Client: Which surface of the target does this antibody Fv cover?

Consultant: A largely helical, arginine-rich face of an IclR family transcriptional regulator from Streptomyces. The structures and binding outcomes here are computed predictions, not assay results.

Client: The target sequence is: MELSACVRHVCVGDLQPGFAAVFGKALLAALPEDEVRGILRRAGTPAVTSHTIDDPEELVRHLREIARRGYAIDDEENELATRCIGATVYDYRNTPIGGISISSMAFELDEQRVRVLAPLVVGAAREISQALGHR

The starting heavy and light variable domains are: VH: EVQLVESGGGLVQPGGSLRLSCAASGFTFTNYYMHWVRQAPGKGLEWLGEIFTRRGSTDYADSVKGRFTISADTSKNTAYLQMNSLRAEDTAVYYCARSDGFVGYLGMEYWGQGTLVTVSS VL: DIQMTQSPSSLSASVGDRVTITCRASQDSIDFLAWYQQKPGKAPKLLIYSAYNLQSGVPSRFSGSGSGTDFTLTISSLQPEDFATYYCQQNYDLIITFGQGTKVEIK

Predicted starting complex, target first:
């Protein structure tokens, strides 16, 4: 299985169609819900998800699932049939400032592999955040 | 030392209301989910809902949605469970518990000792 | 909602026995499964998180295994203090659910 790994800065300004949706969802899941609703009102749901979720409140509920787990999953089937696992990185202010992800072809990064790898991605994000002074 | 202390339980008539408190200490309150879980006499555990004040989010089990409301006062490090339209089947010990707000797989690591709510005529 | 079904609902065992308790989820929970111990009159105590990981301060005779929908809590050599009720819990879904419990009694 070929894995690609990415660590990058992520901010609200990156939320647009064509940006890696896994980072967009992970970022939004780390923000206060009222702030998320404001972003979605201005930019729309397509800016942050490849899903067909059209209702902002439905997307907010989906983001709660992501926040609970600590990671986001994205299937980019329309382009490369890839699957990504991403988690948010926080700084000393406890502010979301970036993310870490791994990705592969969806048939290689199946649900069994996600089960093994998702905790590792979350753990790596936590280690990076702690090094940045988060907590 | 982490502590969670529930209070506000007691006897209440069907149709009545009651507010429970969960006073928290020994940790940064806004970094954790605060949960309410109840246990009817001789029965298992039932999750009721949660609040995460950093996100401003709440969620509820279907069994209590619309009747129960979870809130918090971060200045007092206290979570609340407002229970309305109480029924006999709401008789239970009510626990509060916390879970990590950033690492979702860590479970509910600390629990209070519970407060008894009895709904009876 | 993800339903959690524990088996057995109760069992009797002797000190020193190996005890296994199973938990089946109605949907794949991505191993976001925890095990709790509860003694009469006390709050639950977290034993295992993420299906496999032992909580700090929990004796090594406790272990968790399984994946997907089928999970197991094992007590390798039952001790007198282990007679209690055990609950599994999934927290993969927004709606958190517990199993109905398994009571472990002295034979």
């Amino acid at each position: 299985m070929e894995l690609s790994a990415c660590v990058r800065h992520v901010c609200v300004g990156d939320l647009q169609p064509g940006f890696a949706a896994v980072f967009g969802k992970a970022l939004l899941a780390a923000l206060p819900e009222d702030e998320v609703r404001g972003i979605l009102r201005r930019a729309g749901t397509p800016a942050v998800t490849s899903h067909t979720i059209d209702d902002p409140e439905e997307l907010v509920r989906h983001l709660r699932e992501i926040a609970r787990r600590g990671y986001a999953i994205d299937d980019e089937e329309n382009e490369l049939a890839t699957r990504c696992i991403g988690a948010t990185v926080y700084d000393y202010r406890n502010t979301p400032i970036g993310g870490i992800s791994i990705s592969s072809m969806a048939f290689e990064l199946d649900e069994q592999r996600v089960r093994v790898l998702a905790p590792l991605v979350v753990g790596a994000a936590r280690e990076i955040s702690q090094a940045l002074g988060h907590r | 030392e982490v502590q969670l202390v529930e209070s506000g339980g007691g006897l209440v008539q069907p149709g009545g209301s009651l507010r429970l408190s969960c006073a928290a200490s020994g940790f940064t309150f806004t970094n954790y989910y605060m949960h309410w879980v109840r246990q009817a006499p001789g029965k298992g555990l039932e999750w009721l809902g949660e609040i995460f004040t950093r996100r401003g989010s709440t969620d509820y089990a279907d069994s209590v949605k619309g009747r129960f409301t979870i809130s918090a006062d971060t200045s007092k490090n206290t979570a609340y469970l407002q229970m309305n339209s109480l029924r006999a089947e709401d008789t239970a010990v009510y626990y509060c518990a916390r879970s990590d707000g950033f690492v979702g797989y860590l479970g509910m690591e600390y629990w209070g000792q519970g407060t008894l709510v009895t709904v009876s005529s | 909602d993800i339903q959690m079904t524990q088996s057995p609902s109760s069992l009797s065992a002797s000190v020193g026995d190996r005890v296994t308790i199973t938990c089946r989820a109605s949907q794949d929970s991505i191993d976001f499964l925890a095990w709790y111990q509860q003694k009469p009159g006390k709050a639950p105590k977290l034993l295992i998180y993420s299906a496999y990981n032992l909580q700090s301060g929990v004796p090594s005779r406790f272990s968790g295994s399984g994946s997907g929908t089928d999970f197991t809590l094992t007590i390798s050599s039952l001790q007198p203090e282990d007679f209690a009720t055990y609950y599994c819990q999934q927290n993969y879904d927004l709606i958190i659910t517990f199993g109905q419990g398994t009571k472990v009694e002295i034979k």

Where do the loops sit?

Consultant: Numbering sequentially along each chain, heavy CDR2 lies against target Leu28 to Glu33 and Arg64. Heavy CDR3 reaches target Tyr90 and the helix bearing Val122 and Arg126. Light CDR1 meets target Arg69 and Arg115, and light CDR3 lies along Arg64 to Arg69.

Client: With that as the reference, are heavy Arg55→Pro, light Asp31→Pro and light Asn91→Phe likely to make the binder stickier?

Consultant: No, likely far less sticky. Heavy Arg55 hydrogen-bonds to the backbone of target Leu28, Ala29 and Leu31 and pairs with Glu33, while light Asp31 pairs with target Arg115. Proline can replace neither side chain's polar bonds. Light Asn91 only grazes target Arg68. The variant has no reliable modelled placement, so the individual effects are unclear.

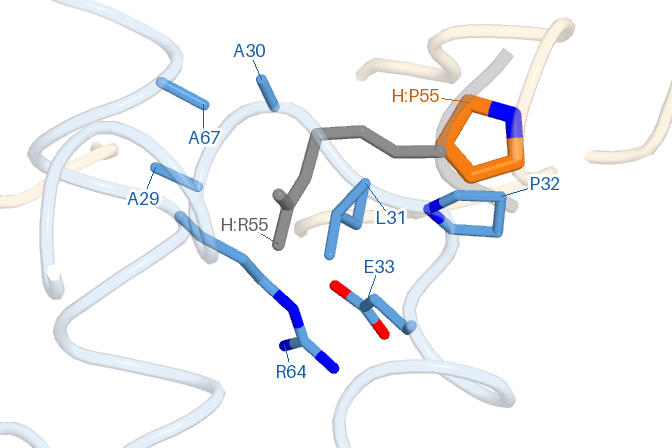
Heavy Arg55→Pro, overlaid on the reference pose near target Ala29, Leu31 and Glu33, with the old side chain gray, the new one orange and target residues blue. These views use one predicted model apiece and draw its polar contacts as dashes; only those that persist from model to model count as bonds in the text.

Client: How do heavy Tyr32→Ala, light Asp28→Val and light Phe32→Pro change affinity?

Consultant: They probably lower it greatly, again with no dependable pose. Light Asp28 can no longer form its salt bridge to target Arg115, and light Phe32 gives up the ring that rests against target Arg69 and Tyr71. Heavy Tyr32 has no lasting contact, though it might support its loop.

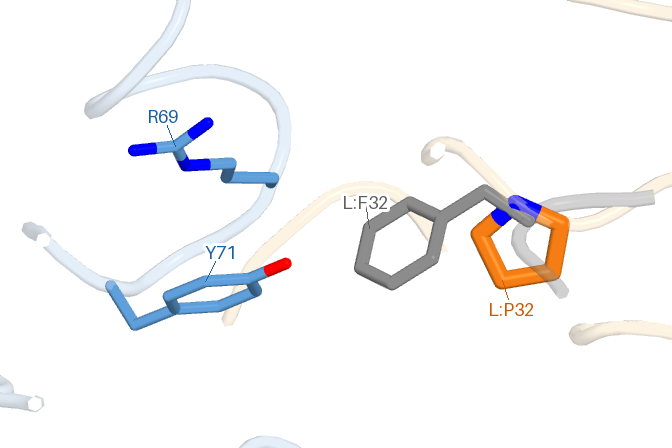
Light Phe32→Pro beside target Arg69 and Tyr71.

Client: Is the design with heavy Gly101→Ile, heavy Val103→Ser and light Ile30→Asp a poorer binder than the reference?

Consultant: Yes, it is predicted to be much poorer, and its position is uncertain. Heavy Val103 lies against target Val122 and Arg126, and light Ile30 against target Arg115; both become polar. Heavy Gly101 just brushes target Ala67, and a branched side chain might distort its loop.

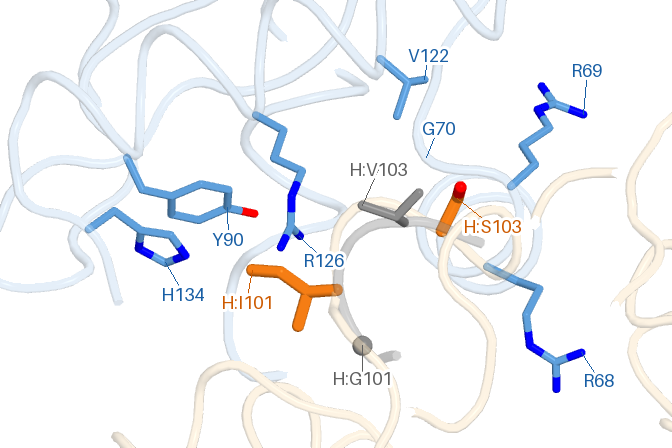
Heavy Val103→Ser and Gly101→Ile, with target Arg68, Tyr90, Val122 and Arg126.

Client: Should heavy Val103→Met, heavy Tyr105→Thr and light Phe32→Tyr make it bind worse?

Consultant: No, it should bind better, and this design becomes the reference. Light Tyr32 stays against target Arg69 and adds a hydrogen bond to its backbone, plausibly through the new hydroxyl. Heavy Met103 keeps target Arg126 but leaves Val122, heavy Thr105 loses the tyrosine's contacts with target Pro119 and Val122, and light Asp31 releases target Arg115. With so much lost, the contacts only partly explain the gain.

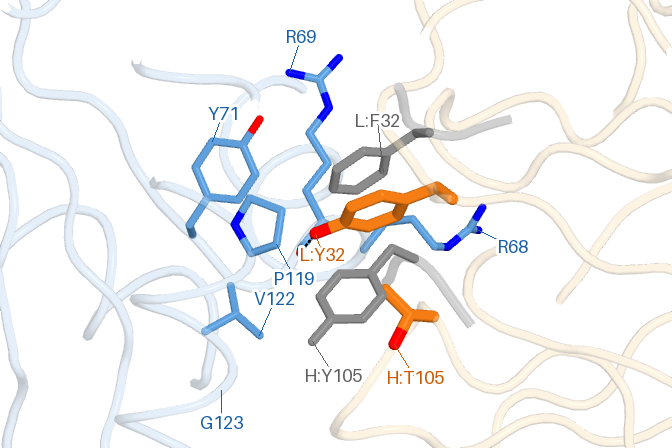
Light Phe32→Tyr and heavy Tyr105→Thr, with target Arg69, Tyr71, Pro119 and Val122.

Client: Does it bind better with heavy Ser57→Trp and light Leu94→Thr?

Consultant: No, the prediction is far worse, with no settled pose. Light Leu94 nestles against target Arg61, Arg64 and Glu65, and its backbone bonds to Arg68. Threonine offers less nonpolar surface to those long side chains. Tryptophan may also be too bulky where heavy Ser57 skims target Glu33 and Arg64.

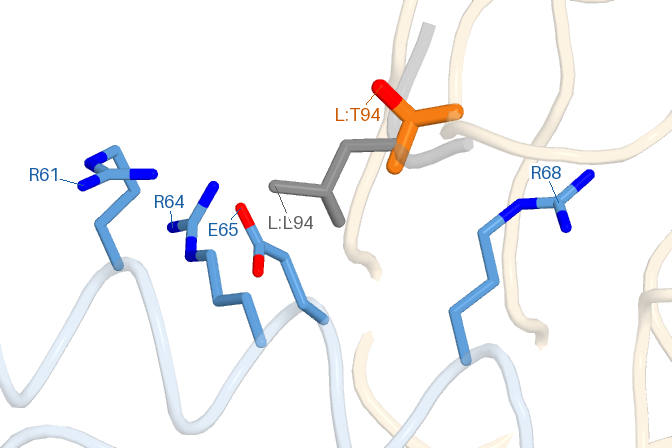
Light Leu94→Thr among target Arg61, Arg64, Glu65 and Arg68.

Client: Do heavy Tyr33→Phe, Phe52→Asn and Phe102→Trp weaken or strengthen binding?

Consultant: They are predicted to strengthen it, giving a new reference. Heavy Phe102 touches target Tyr90, Asn94 and His134; tryptophan leaves Asn94 but also reaches Val122, Ala125, Arg126 and Ser129, suggesting that a broader ring fills this site better. Heavy Phe33 settles onto target Ala67 and Arg68, which tyrosine only grazes, and heavy Asn52 comes just within reach of Ala67.

The pose also shifts. Heavy Asn31 bonds to the backbone of target Arg135 and heavy Arg54 meets target Tyr90, while light Tyr32 loses its bond to target Arg69. No single change can claim the gain.

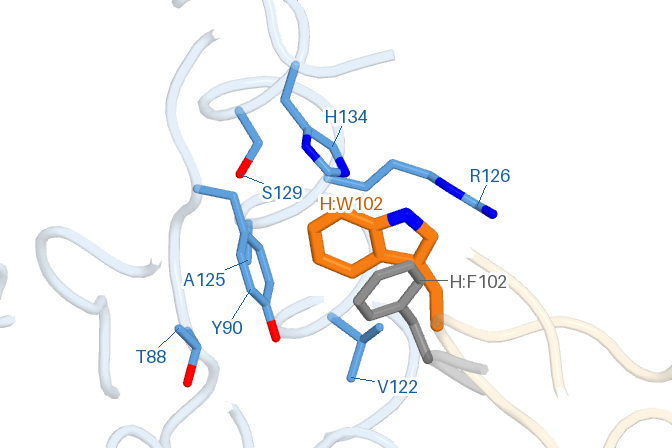
Heavy Phe102→Trp, with the old binder overlaid on the new pose, near target Tyr90, Val122, Arg126 and His134.

Client: Are heavy Gly104→Ala, light Ser29→Val and light Ile30→Asp likely to make it stickier?

Consultant: No, binding is likely about unchanged, so the reference stays. Heavy Ala104 keeps glycine's backbone hydrogen bond to target Arg68 and adds side-chain contact. Light Asp30 trades nonpolar contact with target Arg115 for a salt bridge, and neither residue at light 29 engages the target. The effects may be small or may cancel.

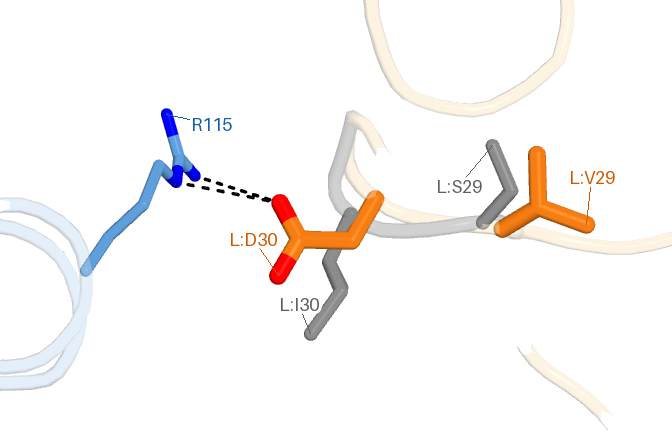
Light Ile30→Asp and Ser29→Val near target Arg115.

Client: What do heavy Arg54→Tyr and light Leu94→Phe do to affinity?

Consultant: They probably reduce it sharply, leaving no trustworthy pose. Heavy Arg54 rests on target Ala30 and Tyr90 and bonds to the backbone of Asn94, which a stiff ring may not reproduce. Phenylalanine keeps light 94 hydrophobic, but may be the wrong shape for the space among target Arg61, Arg64 and Glu65.

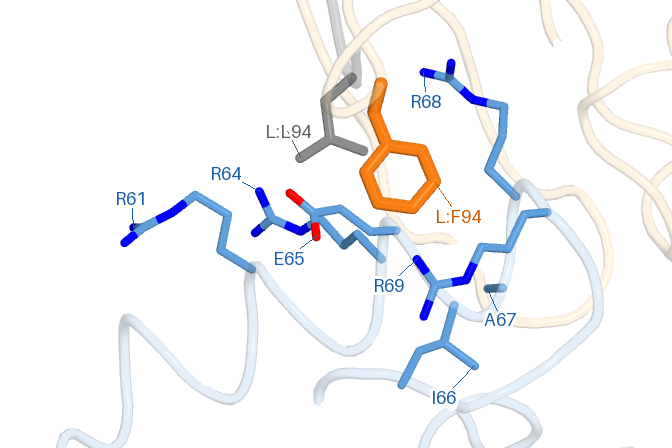
Light Leu94→Phe, overlaid on the reference pose, among target Arg61, Arg64, Glu65 and Arg68.

Client: Is the heavy Ser57→Tyr, Gly101→Val and Trp102→Tyr design a poorer binder?

Consultant: Yes, far poorer in the predictions. Heavy Tyr102 keeps target Tyr90 and His134 but loses the helix from Val122 to Ser129, and heavy Asp100 loses its salt bridge to target Arg126. Heavy Tyr57 and Val101 reach no new partners. Contacts gained elsewhere, including light Asp28 with target Arg115, apparently cannot compensate. This fits a preference for tryptophan without isolating it.

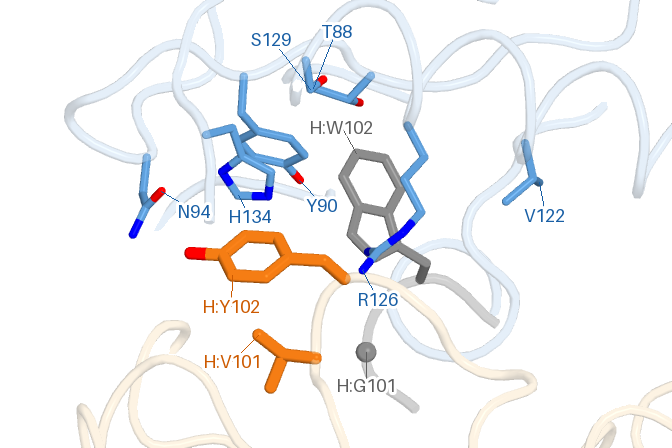
Heavy Trp102→Tyr and Gly101→Val, with target Tyr90, Val122, Arg126 and His134.

Client: Should the variant with heavy Arg54→Asn and light Leu94→Ile bind worse than the reference?

Consultant: Yes, it should bind much worse. The shorter heavy Asn54 loses target Ala30 and Tyr90 and only brushes Asn94. Light Ile94 keeps target Arg61, Glu65 and the bond to Arg68 but loses Arg64, so branching may matter even at equal size. Heavy Arg55 also drops its bond to target Ala29.

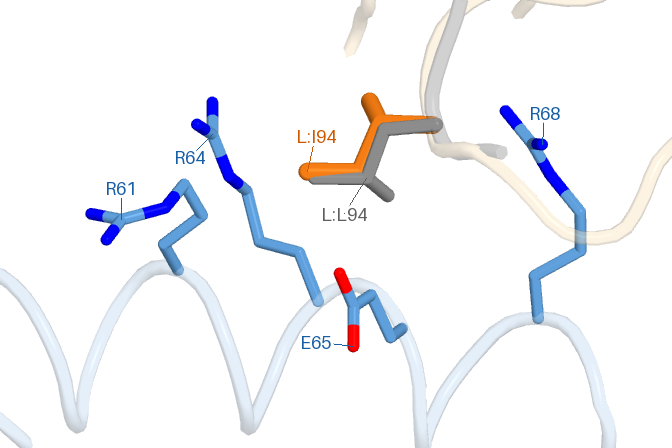
Light Leu94→Ile beside target Arg61, Arg64, Glu65 and Arg68.

Client: Is binding better with heavy Phe33→Val and Gly101→Leu?

Consultant: No, it is expected to be far worse. Heavy Val33 no longer reaches target Ala67 and Arg68 as the ring does, and heavy Leu101 still only skims Ala67. Heavy Asn31 loses target Arg135 and heavy Arg54 loses Tyr90, despite gains elsewhere. Those same losses accompany Val101, hinting that bulk there displaces neighbouring loops.

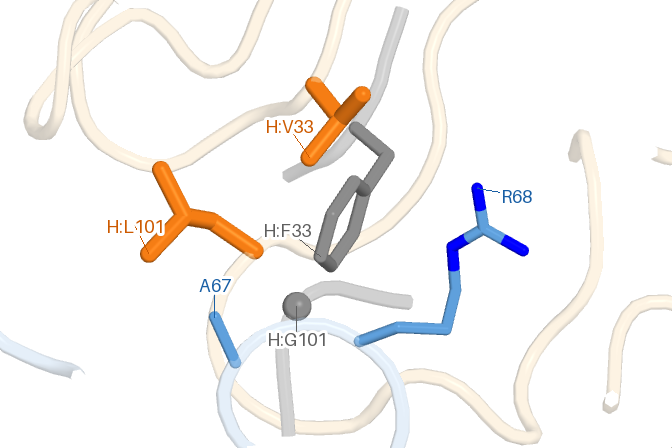
Heavy Phe33→Val and Gly101→Leu near target Ala67 and Arg68.

Client: Do heavy Ser57→Thr, light Tyr32→Leu and light Leu94→Thr weaken or strengthen binding?

Consultant: They weaken predicted binding greatly. Light Thr94 loses all of leucine's steady contacts, including the backbone bond to target Arg68. Light Leu32 gives up the hydrogen bond that tyrosine now makes to target Tyr71, while heavy Thr57 keeps target Glu33 and Arg64. Light 94 looks the likeliest cause.

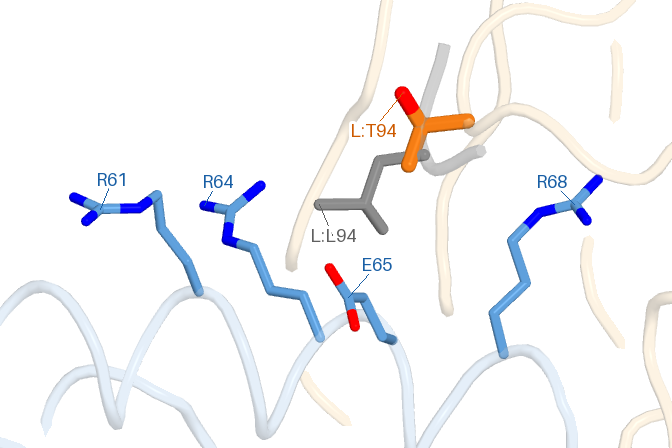
Light Leu94→Thr with target Arg61, Arg64, Glu65 and Arg68.

Client: Are heavy Gly104→Ala and light Tyr32→Gly likely to make it stickier?

Consultant: Yes, likely stickier, and both join the reference. Heavy Ala104 again adds a methyl against target Arg68 while keeping the backbone bond. Light Gly32 has no steady contact, so the bond to target Tyr71 appears dispensable. Ala104 brings no net gain with its earlier partners, so it cannot take sole credit, and the contacts do not show why glycine would help.

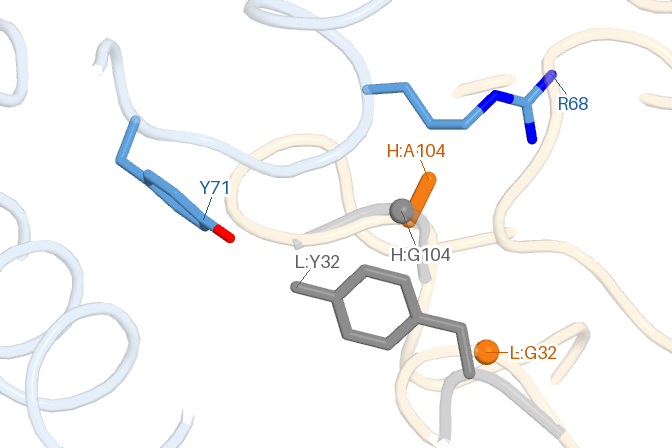
Heavy Gly104→Ala and light Tyr32→Gly, with target Arg68 and Tyr71.

Client: How do heavy Ser57→Ala and Asp59→Asn affect affinity?

Consultant: They probably lower it. Neutral heavy Asn59 cannot keep aspartate's salt bridge to target Arg64, and heavy Ala57 loses serine's contact with target Glu33 and Arg64. Heavy Arg55 also loses its bond to target Leu28. Both the charge and the hydroxyl may help seat this loop.

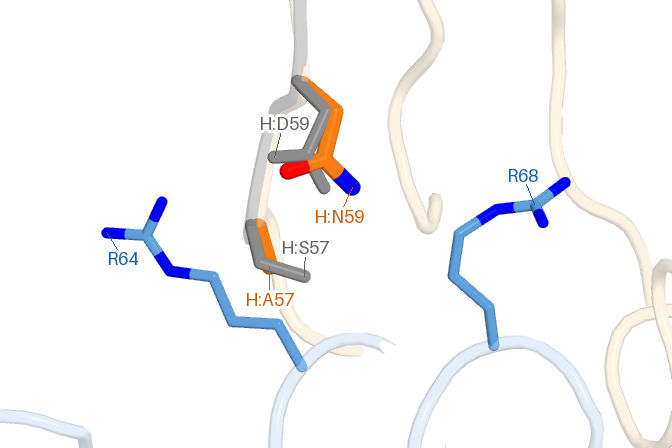
Heavy Ser57→Ala and Asp59→Asn, with the old binder overlaid on the new pose, near target Arg64 and Arg68.

Client: Which design comes out best overall?

Consultant: The one carrying heavy Phe33, Asn52, Trp102, Met103, Ala104 and Thr105 with light Gly32. It is predicted to bind far better than the start, with a confidently modelled interface.

Its sequence is: VH: EVQLVESGGGLVQPGGSLRLSCAASGFTFTNYFMHWVRQAPGKGLEWLGEINTRRGSTDYADSVKGRFTISADTSKNTAYLQMNSLRAEDTAVYYCARSDGWMATLGMEYWGQGTLVTVSS VL: DIQMTQSPSSLSASVGDRVTITCRASQDSIDGLAWYQQKPGKAPKLLIYSAYNLQSGVPSRFSGSGSGTDFTLTISSLQPEDFATYYCQQNYDLIITFGQGTKVEIK

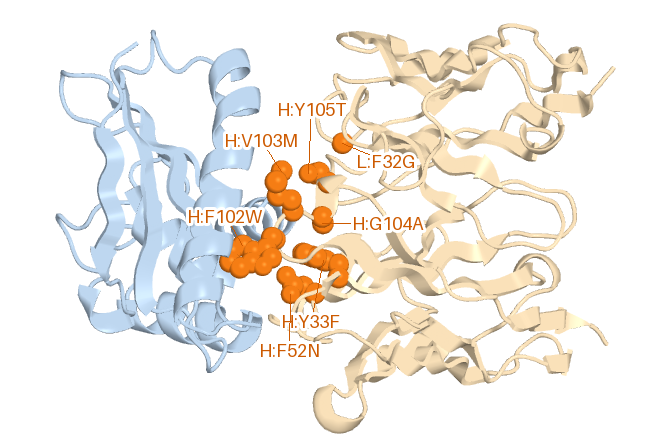
The whole final complex, with the target pale blue, the binder pale orange and side chains that differ from the start as orange spheres.

Client: What does this target want from a binder?

Consultant: The predictions favor meeting its arginines with both acidic and nonpolar side chains. Heavy Glu50, Asp59 and Asp100 pair with target Arg68, Arg64 and Arg126, and light Asp31 with Arg115. Heavy Phe33, heavy Ala104 and light Ile96 enclose target Arg68, while light Leu94 covers Arg61, Arg64 and Glu65. They also favor a broad aromatic at heavy 102, between target Tyr90 and the Arg126 helix, and long arginines at heavy 54 and 55, for target Tyr90 and the backbone around Ala29.

Light 30 and 32 and heavy 103 and 105 appear more adaptable. The predictions argue against replacing light Leu94 or heavy Ser57, enlarging heavy Gly101, shrinking the rings at heavy 33 and 102, neutralizing heavy Asp59 or putting proline at loop contacts, though each warning comes from designs with several changes at once.